# Recognizing a Mixed Greasy and Polar Surface: A Minibinder Case Study

The surface considered here belongs to a nonstructural protein from Microviridae sp., a member of a family of small DNA bacteriophages. The region the binder covers combines a helix bearing Met27, Arg30, Thr31, Asp34 and Cys35 with strands that display Ile8, Phe16, Phe20, Leu22 and Phe43. Around this largely greasy center lie polar and charged residues: Asp10, Lys12, Thr18, His46, Lys45 and Asp49. A good partner must therefore bury nonpolar side chains while satisfying a charged rim.

The target sequence is: MKLTIFSIYDEKAQAFITPFALPQAGMAMRTFADCCNNPEHAFGKHPHDYTLFQIGEFDDETAAITPTKKPLGNGVEFVALELADKQEQLEMTAALDEQEEKTDDVTGTAFPANA

The binder is a 64-residue minibinder with two helices joined by a loop. Its starting sequence is: MKKLSKKAKFQKELLEMQMEEQLEWVKELYEKHGDDFSDYSPEEYEQHMRDFFDILIKYVEENN

Predicted complex (target, then binder):
Amino acid sequence: MKLTIFSIYDEKAQAFITPFALPQAGMAMRTFADCCNNPEHAFGKHPHDYTLFQIGEFDDETAAITPTKKPLGNGVEFVALELADKQEQLEMTAALDEQEEKTDDVTGTAFPANA
Amino acid sequence: MKKLSKKAKFQKELLEMQMEEQLEWVKELYEKHGDDFSDYSPEEYEQHMRDFFDILIKYVEENN
């Protein structure tokens, strides 16, 4: 089985939490969304401070790890309002990047470095 | 509850280990940044992280 490896960037801590693994991104996204929509949870109180990332895949039969860095979305995008508009903007930005890599920067524009 | 597939069981065990490491990470954050980086005390922040991982584990158990 392949497990997908995730983390959450905490802007206040300036660090990614320790990684965790699930069989699919949908499970991580749903859990993160539940926390972001829970006003008793830190993610729900400050969803802007947290960004969910996919950071790799792990094969439990071979121990192979394939590193990735793929933002799945900032916490505000998982709040139960207007997610469709946000998703369309992210898809347009991803198409402009031409790669299957997504960087969820605060800027809406990704510039490749000159060099 | 031992109805999980072998893969789901491995996944759950990893999440439990990762939760324990996450709690130590929270303590280190408060040592590094001080209490004012968050609205929560270290203990409250730790509880929020436990709650997050508990939800993850439940989804693993339910979605096998």

All structures and outcomes described here were computed by models; none was measured. The starting design had no confidently predicted placement on the target. Each design below is compared with the reference, meaning the best design so far.

## 1. Phenylalanine 10 to methionine, methionine 49 to alanine

This design changed one residue in each helix. In terms of predicted binding, the pair was a step backward from the reference, which stayed as it was. Neither the old nor the new side chains had a reliable modelled position, so contacts cannot explain the result. Both replacements gave up size or aromaticity, but neither was tested alone.

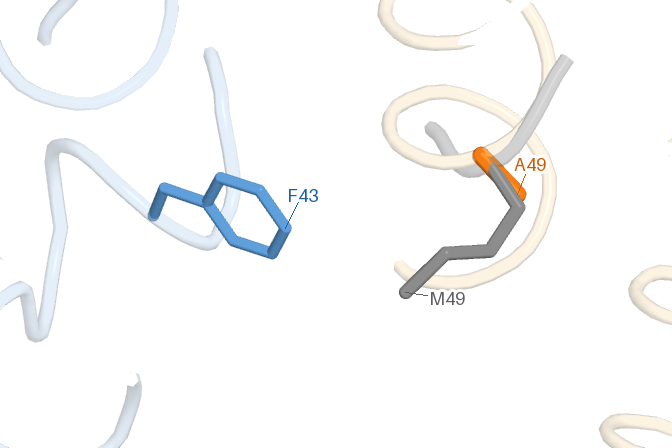
Methionine 49 to alanine near target Phe43, with the old side chain in gray, the new one in orange and the target in blue. Here and below, any dashes link polar atoms that lie close in one sampled model; the text follows the consensus of the predictions, so the two can differ.

## 2. Lysine 7 to arginine, phenylalanine 10 to tyrosine, isoleucine 55 to leucine

The triple variant probably binds more strongly, by prediction, and all three replacements were carried forward. The binder now had a confident modelled placement. Leu55, in helix 2, lay against target Thr31, a nonpolar contact that may have helped. Arg7 and Tyr10, in helix 1, made no lasting contact, so the gain cannot be assigned to any one change.

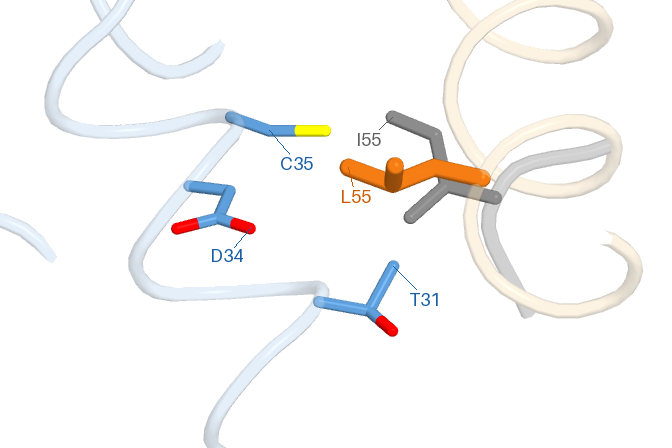
Isoleucine 55 to leucine, with target Thr31, Asp34 and Cys35.

## 3. Serine 38 to phenylalanine, aspartate 39 to alanine, histidine 48 to tyrosine

Here is the call for this trio: predicted binding was sharply down, and the reference was kept. In the reference, loop residue Asp39 formed a salt bridge with target Lys12. His48, in helix 2, touched His41 and Ala42 and hydrogen-bonded to the backbone of Ala42, while its own backbone bonded to His41. Ser38 had no lasting contact. The variant lost its confident placement. Alanine cannot replace the charge of Asp39, which may be part of the reason.

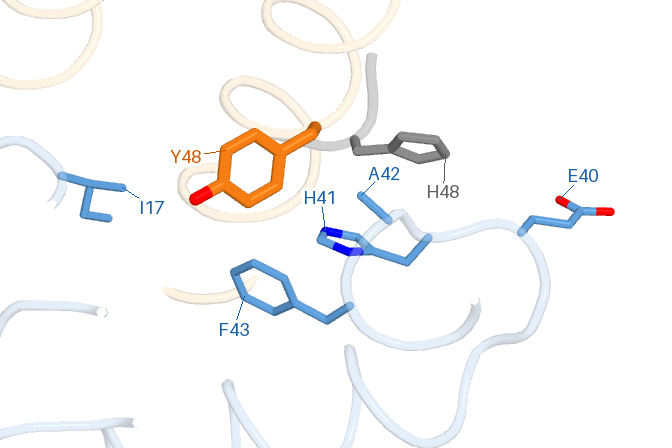
Histidine 48 to tyrosine, with target Ile17, Glu40, His41, Ala42 and Phe43.

## 4. Tyrosine 45 to valine

Basically, this single replacement pushed predicted binding steeply downward, and it was not kept. Tyr45, in helix 2, had hydrogen-bonded to target Asp10. Valine has no polar group with which to do so, a likely reason for the loss. The variant had no confident placement of its own.

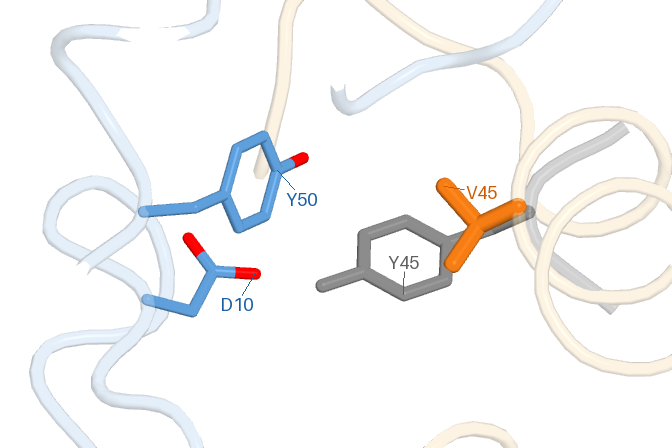
Tyrosine 45 to valine, with the variant laid onto the earlier pose beside target Asp10 and Tyr50.

## 5. Glutamate 31 to lysine, tyrosine 40 to aspartate

In terms of predicted binding, this pair was an improvement over the reference, and both replacements were carried forward. In the loop, Tyr40 had rested against target Ala42 and Lys45; Asp40 instead formed a salt bridge with Lys45. That pairing of opposite charges may have contributed. Residue 31, in helix 1, made no lasting contact before or after, so its share is unclear.

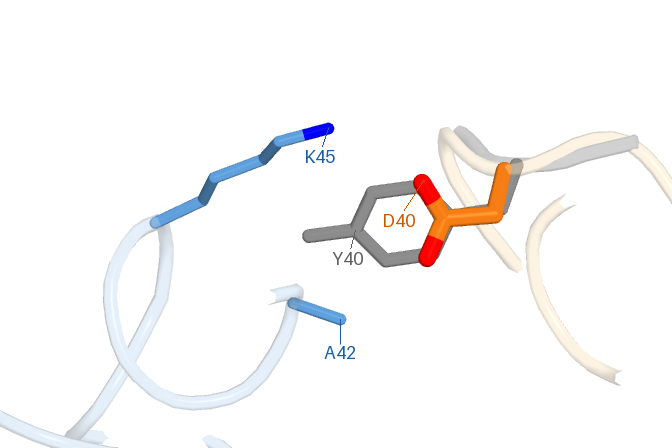
Tyrosine 40 to aspartate, with the old binder laid onto the new pose near target Ala42 and Lys45.

## 6. Aspartate 40 to serine, tyrosine 45 to leucine, phenylalanine 52 to leucine

The triple variant probably binds far less strongly, by prediction, and the reference stood. It lost its confident placement. At stake were Asp40's salt bridge with Lys45, Tyr45's hydrogen bond to Asp10, and the broad contact of Phe52, in helix 2, with Ile8, Phe20, Thr31, Phe32, Cys35 and Phe43. Neither serine nor leucine carries a charge or an aromatic ring, so all three sites plausibly suffered, though their shares cannot be separated.

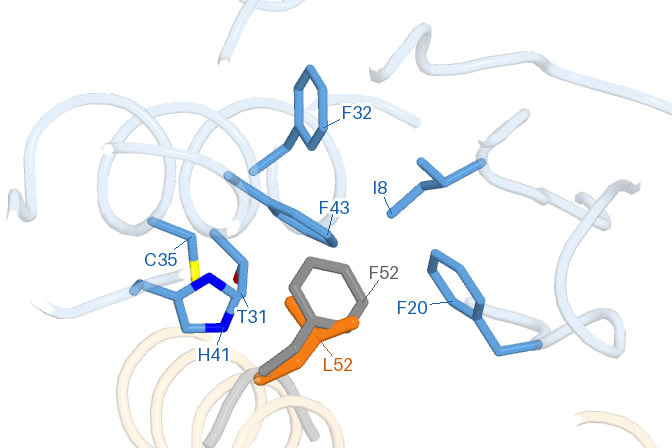
Phenylalanine 52 to leucine, with the variant laid onto the earlier pose among target Ile8, Phe20, Thr31, Phe32, Cys35, His41 and Phe43.

## 7. Glutamine 11 to isoleucine, aspartate 40 to tyrosine

Here is the call for this pair: predicted binding was up, and both replacements were carried forward. In helix 1, Gln11 had touched only target Pro23; Ile11 reached Leu3 as well, and a nonpolar side chain suits those neighbors. Tyr40 regained Ala42 and Lys45 but gave up the salt bridge. Elsewhere, Tyr10 now touched Asp60 and Tyr45 touched Ala42, while Met49 lost Ile17. Since position 40 also changed, isoleucine cannot take sole credit.

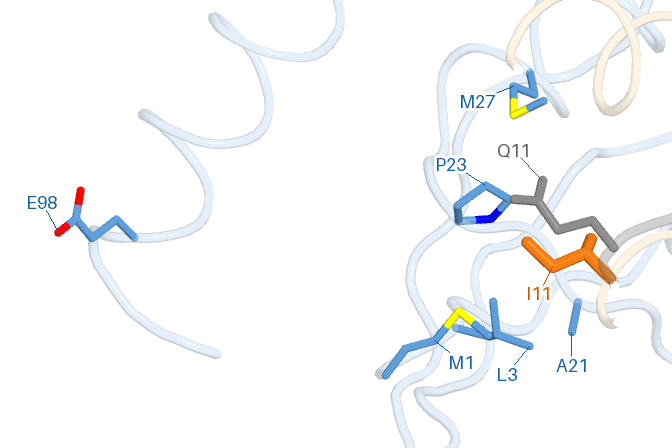
Glutamine 11 to isoleucine, with target Met1, Leu3, Ala21, Pro23, Met27 and Glu98.

## 8. Isoleucine 11 to histidine, leucine 15 to phenylalanine, leucine 55 to arginine

Basically, this trio pushed predicted binding steeply downward, and none of it was kept. In the reference, Ile11 lay against Leu3 and Pro23, Leu15 against Leu22, and Leu55 against Thr31 and Asp34. The variant had no confident placement. Two of the three nonpolar side chains became polar or charged, a plausible cost at these contacts, but the replacements were not tested separately.

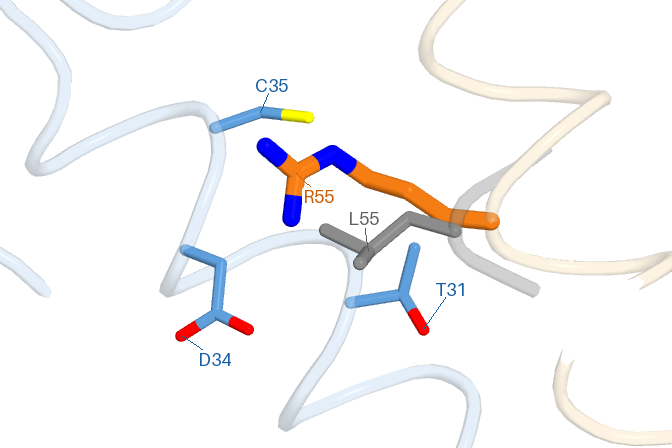
Leucine 55 to arginine, with target Thr31, Asp34 and Cys35.

## 9. Glutamine 22 to histidine, leucine 55 to isoleucine, valine 60 to tyrosine

In terms of predicted binding, this trio was a long step backward from the reference, which was retained. In helix 1, Gln22 had touched Ile17 and Thr18 and hydrogen-bonded to Thr18's side chain and backbone; His22 kept only Ile17. Ile55 kept Thr31 but lost Asp34. Tyr60, in helix 2, gained Pro23 and held Met27. The placement survived, and the mixed contacts do not show which change did the damage.

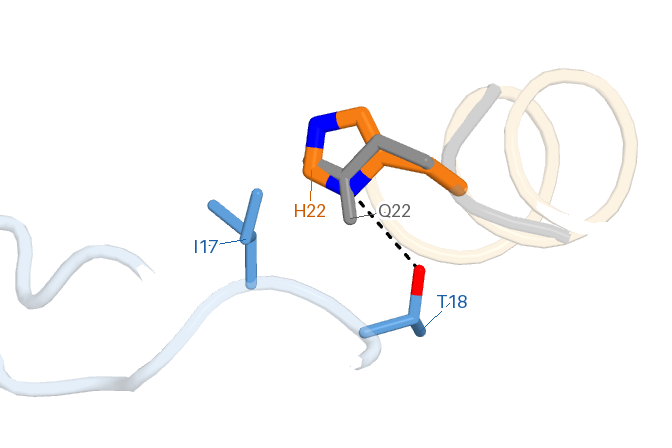
Glutamine 22 to histidine, with target Ile17 and Thr18.

## 10. Phenylalanine 37 to tyrosine

The tyrosine 37 variant probably binds more strongly, by prediction, and the replacement was carried forward. In the loop, Phe37 had rested on target Lys12 and Ala13. Tyr37 kept both contacts and added hydrogen bonds to Asp10 and to the backbone of Ala13. The added hydroxyl, on a ring otherwise like the old one, likely explains the gain.

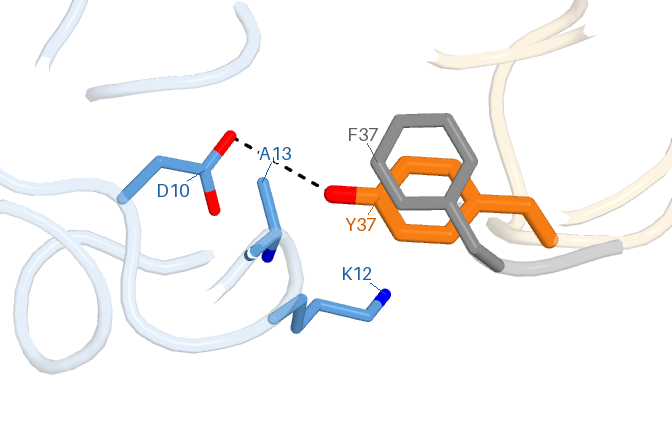
Phenylalanine 37 to tyrosine, with target Asp10, Lys12 and Ala13.

## 11. Glutamate 21 to glutamine, aspartate 39 to glutamate, leucine 56 to histidine

Here is the call for this trio: predicted binding was sharply down, and the reference was kept. In helix 2, His56 held on to Leu56's neighbors, Phe20, Leu22 and Thr31, and even gained a hydrogen bond to Thr31. Placing a polar ring against greasy residues may still have been costly. Glu39 kept its hydrogen bond to His46 and gained a salt bridge with Lys45, while residue 21 grazed Thr18 in both designs. Contact lists alone would not have foretold this result.

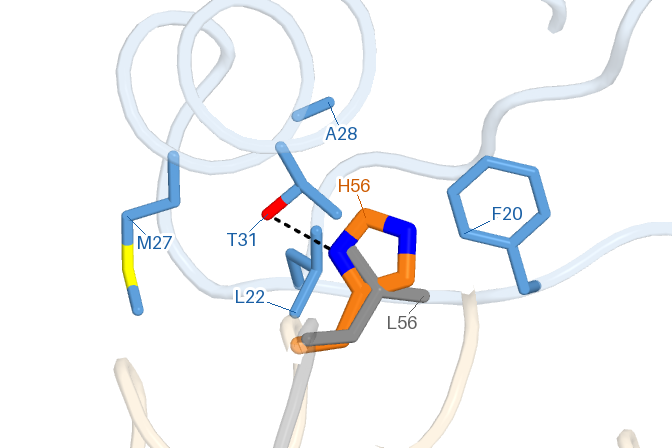
Leucine 56 to histidine, with target Phe20, Leu22, Met27, Ala28 and Thr31.

## 12. Glutamate 21 to valine, serine 38 to alanine, histidine 48 to tyrosine

Basically, this trio pushed predicted binding steeply downward, and the reference remained. Glu21 and Ser38 had only grazed Thr18 and Lys12. His48 had done more: its side chain hydrogen-bonded to the backbones of Glu40 and Ala42, and its own backbone bonded to His41. The variant had no confident placement. Tyrosine is larger than histidine and may not fit here, though the other two changes remain possible causes.

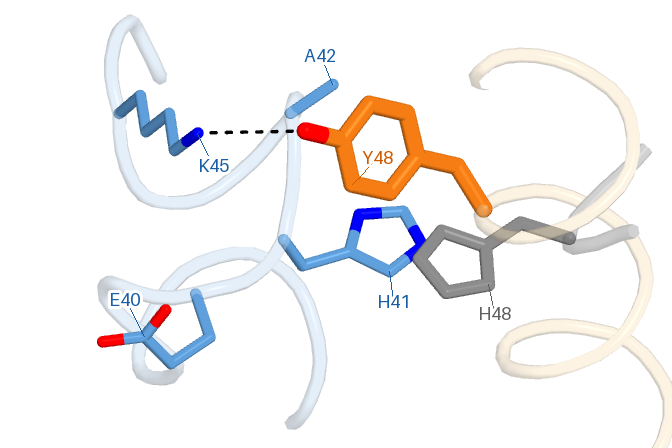
Histidine 48 to tyrosine, with target Glu40, His41, Ala42 and Lys45.

## 13. Glutamine 22 to alanine, tyrosine 37 to histidine, aspartate 39 to asparagine

In terms of predicted binding, this trio was an improvement over the reference, and all three replacements were carried forward. Ala22 kept a hydrogen bond to Thr18 through its backbone. His37 lost Asp10 and Lys12 but paired backbone to backbone with Ala13. Asn39 touched Lys12 and His46 and hydrogen-bonded to Asp49; being neutral, it avoids repelling that acid, which may have helped. Glu44 also gained a salt bridge with Lys45. No single change can claim the gain.

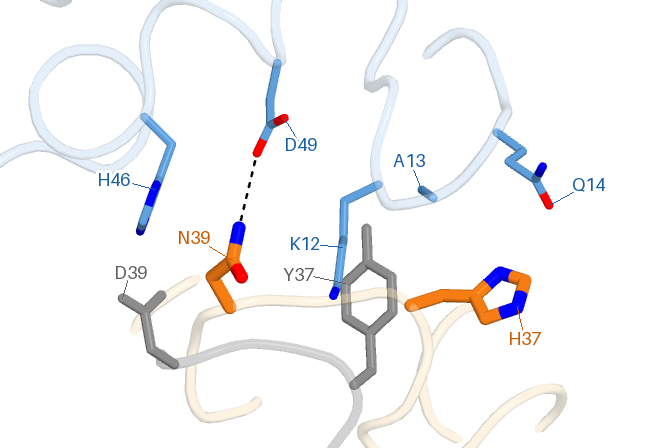
Tyrosine 37 to histidine and aspartate 39 to asparagine, with the old binder laid onto the new pose near target Lys12, Ala13, Gln14, His46 and Asp49.

## 14. Leucine 29 to glutamate, tyrosine 59 to leucine

The double variant probably binds far less strongly, by prediction, and the reference held. In helix 1, Leu29 had rested on target Ala13; Glu29 only grazed Ala13 and Ala15. In helix 2, Tyr59 had touched Arg30 and Thr31 and hydrogen-bonded to Asp34. Leu59 kept Arg30 and gained Met27, but it has no polar group to bond Asp34, a likely part of the loss.

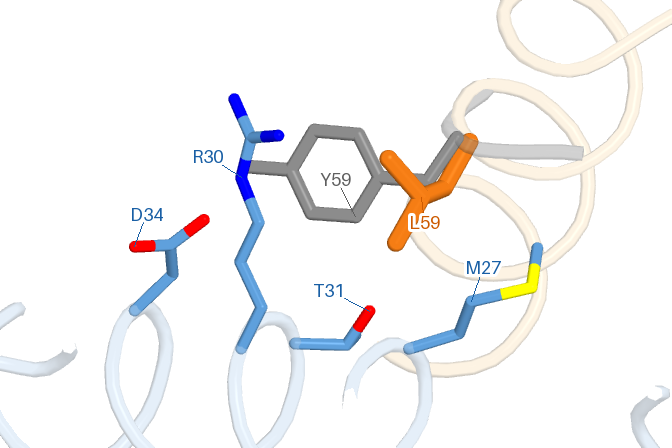
Tyrosine 59 to leucine, with target Met27, Arg30, Thr31 and Asp34.

## 15. Isoleucine 11 to threonine, histidine 37 to tyrosine, asparagine 39 to aspartate

Here is the call for this trio: predicted binding was down, and the reference was unchanged. Thr11 kept Pro23 and gained Leu22 but lost Met1 and Leu3, perhaps because it is smaller and more polar than isoleucine. Tyr37 recovered its bond to Asp10, while Asp39 gave up Lys12 and Asp49 for a hydrogen bond to His46. The three effects cannot be separated.

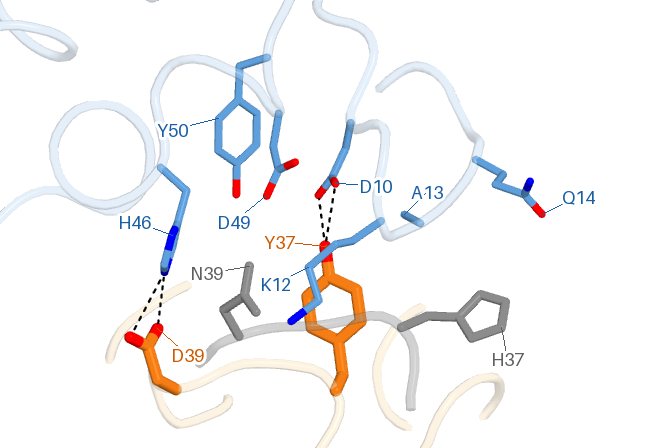
Histidine 37 to tyrosine and asparagine 39 to aspartate, with target Asp10, Lys12, Ala13, Gln14, His46, Asp49 and Tyr50.

## 16. Tryptophan 25 to threonine, tyrosine 59 to lysine

Basically, this pair pushed predicted binding steeply downward, and neither replacement was kept. In helix 1, Trp25 had covered Ala13, Ala15, Phe16, Ile17 and Thr18 and hydrogen-bonded to the backbone of Phe16; Thr25 merely grazed Thr18. Lys59 kept Arg30 and Thr31 and formed a salt bridge with Asp34. The loss of the large aromatic side chain at 25 is the likelier cause, though not an isolated one.

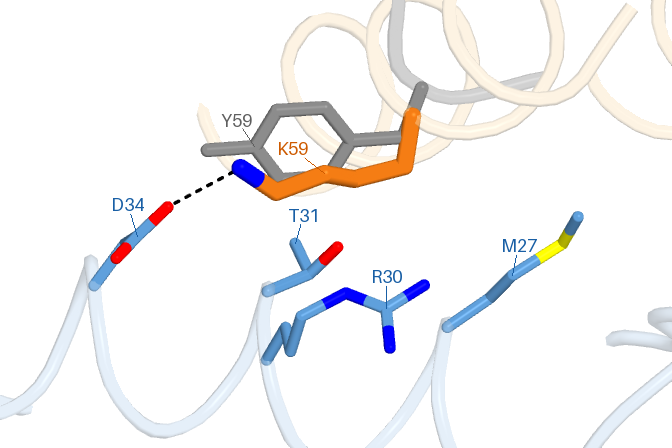
Tyrosine 59 to lysine, with target Met27, Arg30, Thr31 and Asp34.

## 17. Isoleucine 11 to threonine, asparagine 39 to aspartate, leucine 56 to glutamine

In terms of predicted binding, this trio was a long step backward from the reference, which again stood. Thr11 kept only Pro23. Asp39 gained a salt bridge with Lys12 but lost Asp49. Gln56 kept Phe20 and Thr31 but lost Leu22. A polar side chain in that greasy setting may have been costly, although the other two changes could also have contributed.

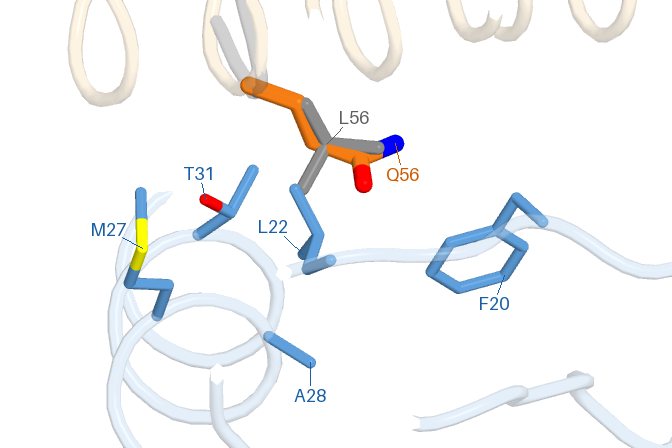
Leucine 56 to glutamine, with target Phe20, Leu22, Met27, Ala28 and Thr31.

## The best design

The best design overall was the one that introduced Ala22, His37 and Asn39. It was predicted to bind far more strongly than the starting design, and its modelled placement was confident. Its sequence is: MKKLSKRAKYIKELLEMQMEEALEWVKELYKKHGDDHSNYSPEEYEQHMRDFFDLLIKYVEENN

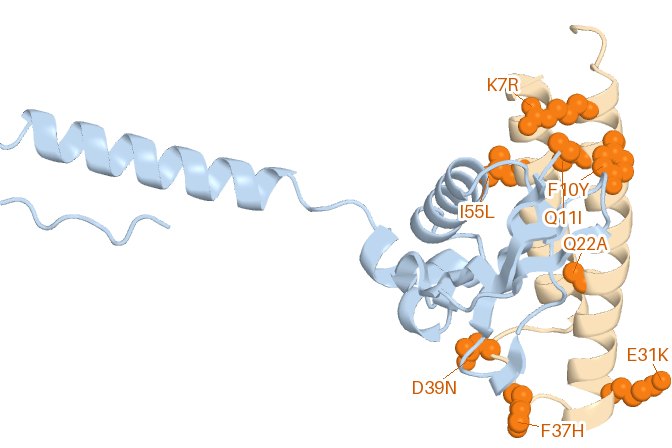
The whole final complex, with the target in pale blue, the binder in pale orange and the side chains that differ from the start as orange spheres.

## What this target wants from a binder

The predictions favor a nonpolar core with polar groups placed around it. In helix 2, Phe52 and Leu56 face the greasy center around Phe20. Polar replacements at 56 fared badly twice, and leucine at 52 did so once, always alongside other changes. In helix 1, Trp25 covers the stretch from Ala13 to Thr18 and is best left large and aromatic. Position 11 favors isoleucine against Leu3 and Pro23; histidine and threonine appeared only in weaker designs.

Around this core, Tyr45 should keep its hydroxyl for Asp10, the clearest lesson because valine was tested there alone. Tyr59 appears to serve Asp34, and His48 the backbone near Ala42; tyrosine at 48 failed in both designs that carried it. In the loop, tyrosine at 37 beat phenylalanine on its own, while histidine there and asparagine at 39 succeeded only together with alanine at 22. Position 40 accepted both tyrosine and aspartate in improved designs, so its preference remains open.

What to avoid, on these predictions, is polarity against the greasy center, the loss of large aromatic side chains, and the assumption that a new hydrogen bond or salt bridge will repay a poorly suited side chain.